Designing a minibinder against a GDP-mannose pyrophosphatase

The surface covered by the binder combines a short helix, neighbouring loops and several strands, and offers both hydrophobic and charged side chains. It belongs to a GDP-mannose pyrophosphatase from an unclassified Planctomycetota bacterium, and the binder is a helical protein of 83 residues. All structures and binding outcomes described here are computed, and none comes from an assay.

Target sequence: MKVIIKDLKREYDGFFKVDKAVLQHEKFDGSMSREIDRLNLDRGNTVAVILYNKTNNSVVLVKQFRYPAYVDDGPGWLIECVAGIKDNGEVSVARKEVMEETSYKIDKLKYLTRFYPSPGGCSERISIYLAYVEAEVKTKKEKYFGTGNEDIQVIEITLARAFEMIKSGEICDGKTIIGLFHLRDELEKR

Starting binder sequence: QEERDQAELERLVEELRENTGMSDEELEALMSALAEKYGGDPDSPEAQEFLEFLLDNPDDAPQLAAHFIEDVERRQRRLAAAQ

Co-folded model of the target and the binder:
């Protein structure tokens, strides 16, 4: 199906970038749309990693403050899988973010899925990978990580508990929910 | 000379073909995209890391390679549009 970009302009160019396109697209009846304006929030793409501990049948997640999740009396602090902005390579980003946020070392990455989290306004795609970890550094009940103003709590919970928390809404981050369901499907195939 | 580096690349390509089911066309496109992104050096740590990642995901390798190629092509279009 056909798309014609008539104009493309950068409307905001800060940490986030916002572009406006003037375009026409083919409709399902084969005709072309009228000229329409569409905005895109360009924030790049995300690499996310589900960390699974086979020995404990558990996942390693992180809790951190998310300002957008605080807006309009939202929870603010979300429980998420490890994630980072893709800049050069997916494997190097995944290893870096996991080490920085949790101090776990990972070797192999297994692909789980790739999707658009919010295509109504944002071109971001999220790729989710599975990495296996072993039970290691648990010298304290909780670990706190982060640099500068970052404040990250590492949480290890059983897979069963994670699904209870999805049902209760305690886990409400989309990529984390999607990743956990894909992990469960992956484990059942084995 | 480049013949030894090419022999190593050919071994990795053969391993991908044997273990992932990628077609010759898919492998050629992948090699072209790796050359574009990493300067054509099959021994670069980044290129080797990505090829090993594909071998770790044999069932998904065609799709993962296609994602990589798309990302390289998208970056090229953005650079061209900025001129």

Each step changes the parent sequence, meaning the best design so far, and is compared with it. Changed residues always belong to the binder, and the partners they contact belong to the target.

The first step combines F53L in helix 3 with E70K in helix 4. F53 rests against the target's V91, L109 and Y129, while E70 forms a salt bridge with R125. Predicted affinity increases greatly, and this variant becomes the parent sequence. L53 keeps the same partners, K70 has no steady contact, and the binder's N57 now packs against Y111. Leucine may fit the hydrophobic patch more comfortably, although the two changes cannot be separated.

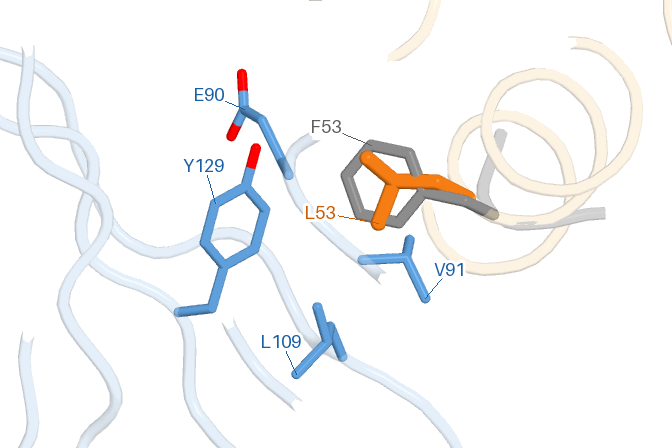
F53L beside target V91, L109 and Y129, with the old side chain gray, the new one orange and target residues blue. Only one of the repeated predictions is pictured each time, with dashes for its possible hydrogen bonds; the text goes by what most predictions agree on, which may be fewer bonds.

Next come D43S, E49D and R74K. The loop residue D43 has no steady partner, E49 in helix 3 touches V91 and pairs with R95, and R74 in helix 4 lies near the like-charged R125. Predicted binding is essentially unchanged, so the parent stays. The shorter D49 keeps V91 but loses the salt bridge, and S43 and K74 make no lasting contact. The bridge may matter little, or relief of repulsion may offset its loss.

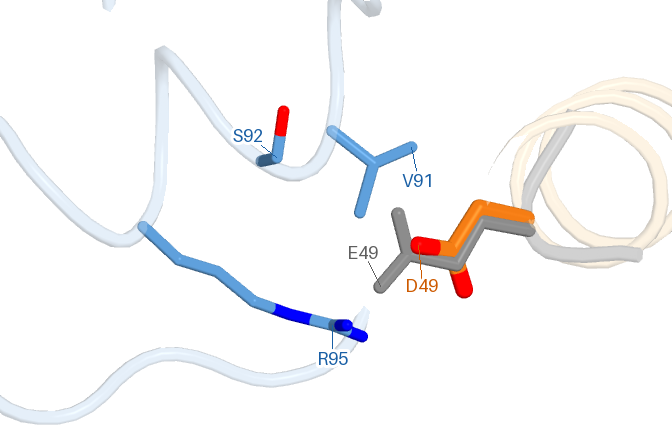
E49D near target V91, S92 and R95.

The third step makes L53E, L64M and D71N. L53 sits on the hydrophobic patch, while in helix 4, L64 packs against Y111 and D71 pairs with K86, R114 and R125. The variant is a far poorer predicted binder, with no reliable bound arrangement. Putting charge on a hydrophobic patch and removing it from a basic cluster are both plausible causes.

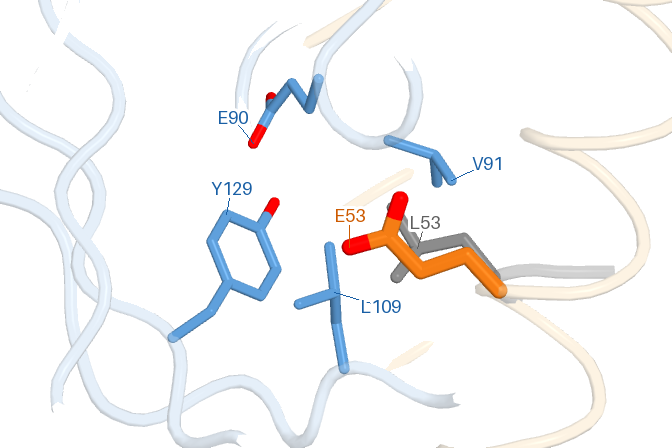
L53E overlaid on the parent's pose, with target V91, L109 and Y129.

E46M, H67F and D71F follow. E46 in helix 3 grazes N88, H67 in helix 4 hydrogen bonds to R114, and D71 holds its salt bridges. The set is predicted to weaken binding. The binder shifts: F67 lies against R114 and R125, F71 against N88 and the unchanged Q63 against Y111, while M46 has no steady partner. The new packing apparently cannot replace the lost polar interactions.

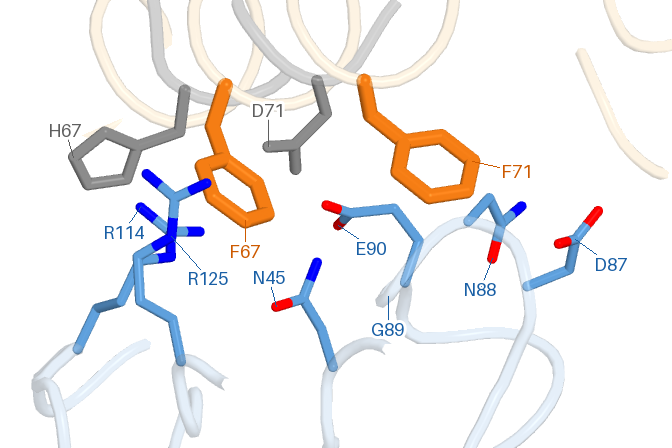
H67F and D71F near target N88, R114 and R125.

Step five alters helix 4 with D60S, H67N and R74E. D60 touches Y111, H67 bonds to R114, and R74 is close to R125. Predicted affinity decreases. S60 and N67 keep their packing partners, but the hydrogen bond to R114 disappears, as does one from the binder's K37 to the backbone of N88. E74 finds no steady partner to make up for these losses, which may explain the result.

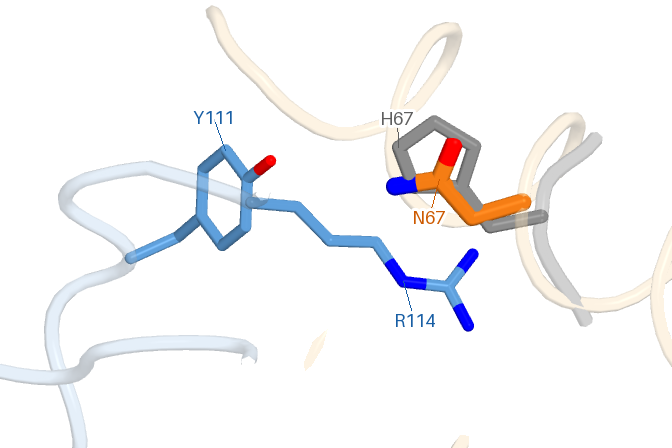
H67N beside target Y111 and R114.

L64A, R75P and R78M also lie in helix 4. L64 packs against Y111, R75 has no regular contact, and R78 forms a salt bridge with D42. Together they are predicted to diminish binding sharply, and no dependable complex emerges. Each could contribute, since alanine offers less packing surface, proline disrupts helices and methionine cannot form a salt bridge.

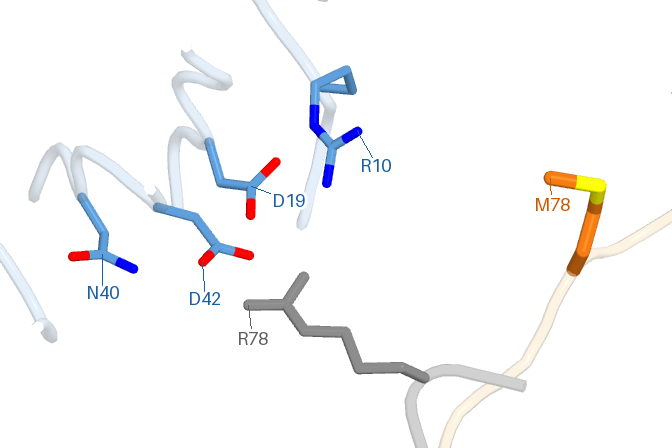
R78M overlaid on the parent's pose, near target D42.

E15R in helix 1 and E36A in helix 2 replace residues without steady target contacts. Predicted affinity stays about level, and the parent is retained. The new residues also lack partners, as expected for positions outside the interface.

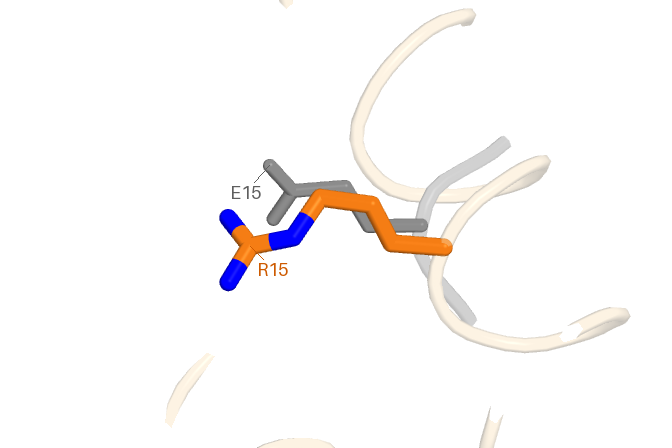
E15R, with no target residue close enough to be drawn.

Step eight makes L53F, P58G and K70E. L53 occupies the hydrophobic patch, whereas P58 and K70 in helix 4 have no steady partners. The result is a poorer predicted binder. F53 touches the same residues as leucine and E70 pairs with R114 and R125, but the binder's N57 no longer packs against Y111. This reversal agrees with the first step, though glycine may also loosen the helix. Added salt bridges do not guarantee a better design.

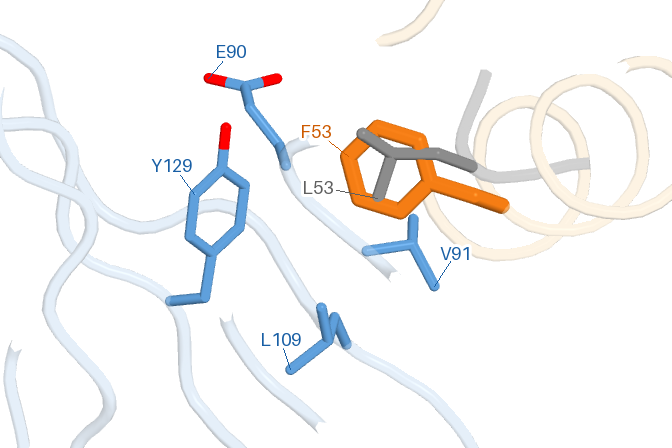
L53F against target V91, L109 and Y129.

The next changes are E49L, H67Y and R78K. E49 contacts V91 and R95, H67 bonds to R114, and R78 pairs with D42. They are predicted to strengthen binding and enter the parent sequence. L49 packs against V91, Y67 lies on R114 without the hydrogen bond, and K78 preserves the bridge to D42. Elsewhere, the binder's E46 gains hydrogen bonds to N88 and S92, and its R74 packs against R125. Leucine plausibly suits the nonpolar valine better than glutamate does, but the gain belongs to the whole set.

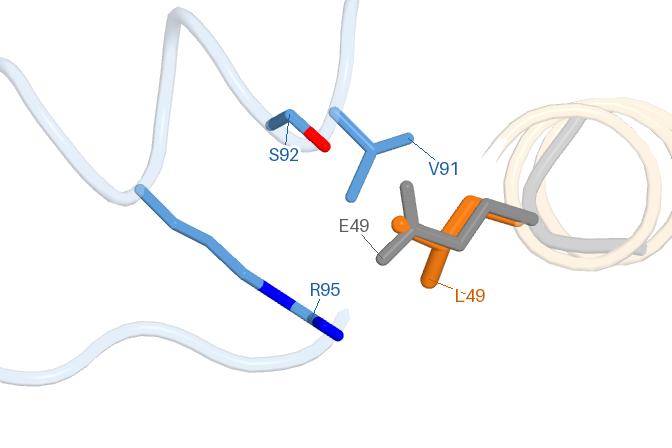
E49L near target V91, S92 and R95.

Step ten pairs Y67M with D71S. Y67 rests on R114, and D71 now bridges to K86 and R114. Predicted affinity decreases steeply. M67 still touches R114, but S71 has no steady partner and the binder's R74 loses its packing against R125. The missing negative charge is a likely cause, perhaps compounded by loss of the aromatic ring.

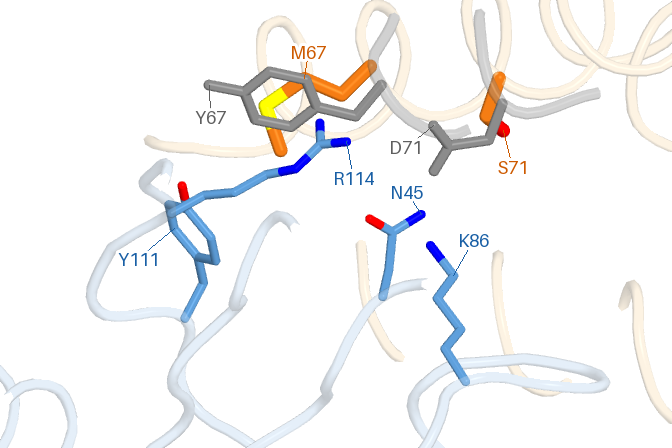
Y67M and D71S near target K86 and R114.

Y67H and D71E replace the same residues, with their contacts to R114 and K86. Predicted binding holds roughly steady, and the parent stays. H67 hydrogen bonds to R114 and packs against it and R125, while E71 bridges only to K86. The binder's R74 loses both its packing on R125 and its unfavorable closeness to R114. Compared with the previous step, this suggests that an acid at 71 and a ring at 67 preserve what matters.

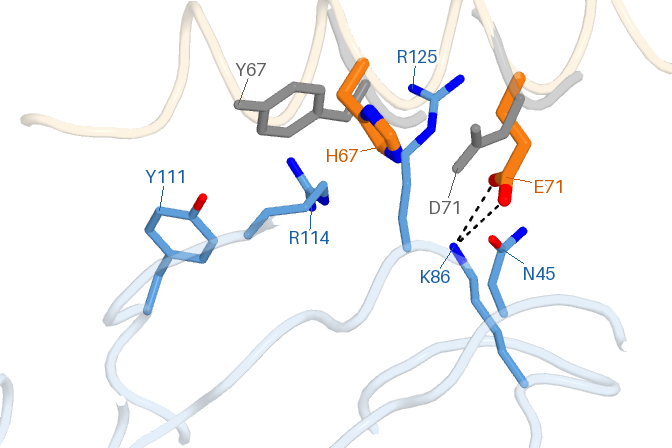
Y67H and D71E near target K86, R114 and R125.

Step twelve introduces D60F, L64V and D71A. D60 and L64 both touch Y111, and D71 pairs with K86 and R114. The combination is predicted to weaken binding severely, leaving no trustworthy pose. Alanine removes the charge at 71, while the other changes may spoil the fit around Y111.

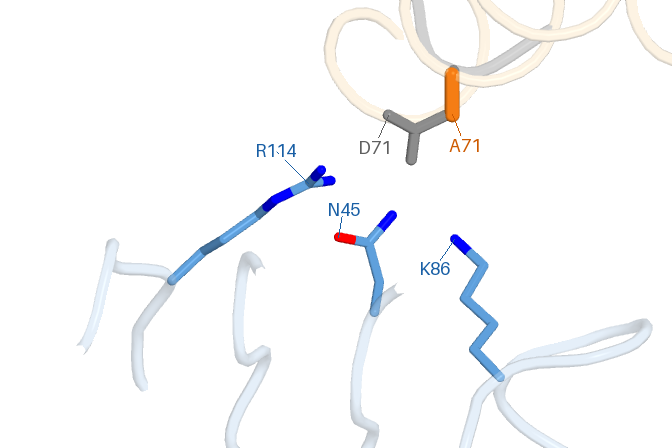
D71A overlaid on the parent's pose, near target K86 and R114.

D56Q and L64F come next. D56 in helix 3 lies against K108, and L64 against Y111. This is a much poorer predicted binder, which cannot be placed on the target with confidence. The phenyl ring may fit badly beside Y111, and glutamine gives up a negative charge near a lysine.

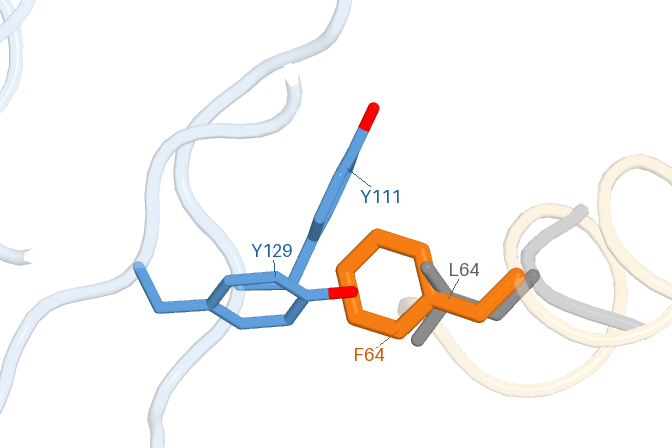
L64F overlaid on the parent's pose, with target Y111 and Y129.

Step fourteen combines E46N, R74E and R75E. E46 hydrogen bonds to N88 and S92, R74 touches R125 and sits near the positive charge of R114, and R75 has no steady partner. These changes are predicted to boost binding and are carried forward. N46 keeps the bond to S92, E74 forms a salt bridge with R125, and E75 remains unpaired. Turning repulsion into attraction is a likely reason. However, R74E found no partner in step five, so any benefit seems to depend on the surrounding sequence.

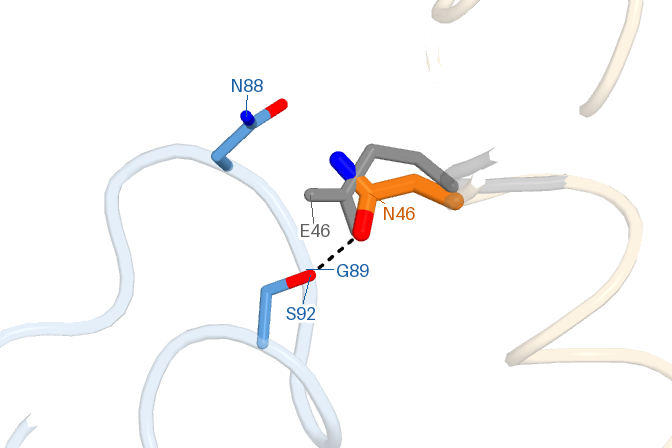
E46N near target N88, G89 and S92.

L64Q and Y67R replace the residues lying against Y111 and R114, respectively. Predicted affinity decreases drastically, and the model finds no convincing bound position. Glutamine makes a hydrophobic contact polar, and arginine probably brings like charges together.

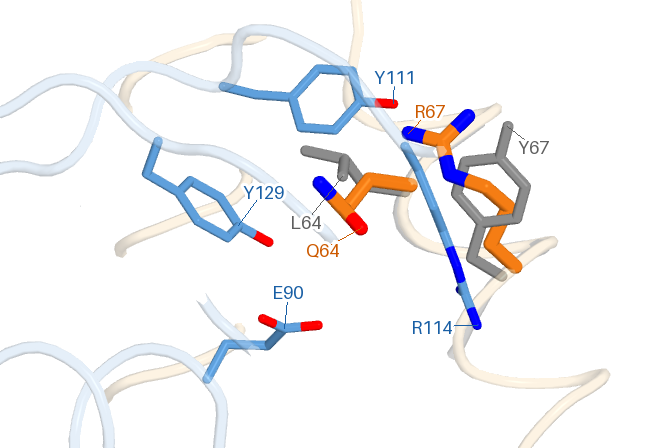
L64Q and Y67R overlaid on the parent's pose, near target Y111 and R114.

The best design is therefore the one from step fourteen, a far better predicted binder than the start, with a confidently modelled interface. It carries E46N, E49L, F53L, H67Y, E70K, R74E, R75E and R78K.

Final binder sequence: QEERDQAELERLVEELRENTGMSDEELEALMSALAEKYGGDPDSPNAQLFLELLLDNPDDAPQLAAYFIKDVEEEQRKLAAAQ

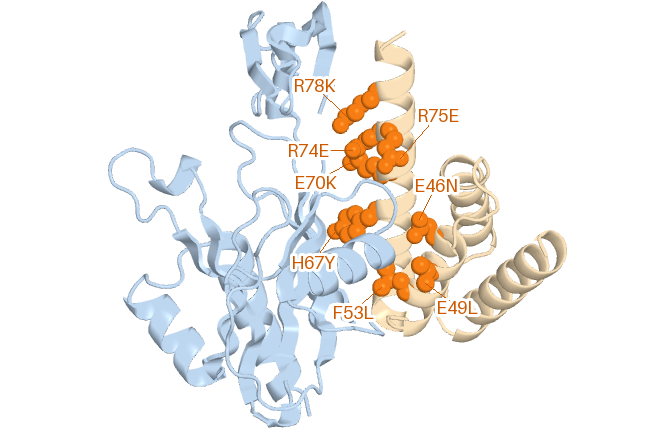
The final complex, with the target pale blue, the binder pale orange and side chains that differ from the start as orange spheres.

For this target, the predictions favor a hydrophobic core bordered by matched charges, although no change was tested alone. Binder leucines at 49 and 53 cover the target's V91, with L53 also reaching L109 and Y129. Leucine at 64 suits the target's Y111: every variant replacing it, whether with a smaller, larger or polar residue, loses a reliable pose. Around this core, the binder's N57 bonds to the backbone of L109 and Y111, D56 meets K108, D60 meets Y111, and the polar Y38 and N46 bond to N88 and S92.

Along the rest of helix 4, the predictions favor tyrosine or histidine at 67 against R114, an acid at 71 facing K86 and R114, glutamate at 74 for R125, and a positive side chain at 78 for D42. They argue against removing the charge at 71, replacing L64, placing charge at 53 or putting proline within this helix.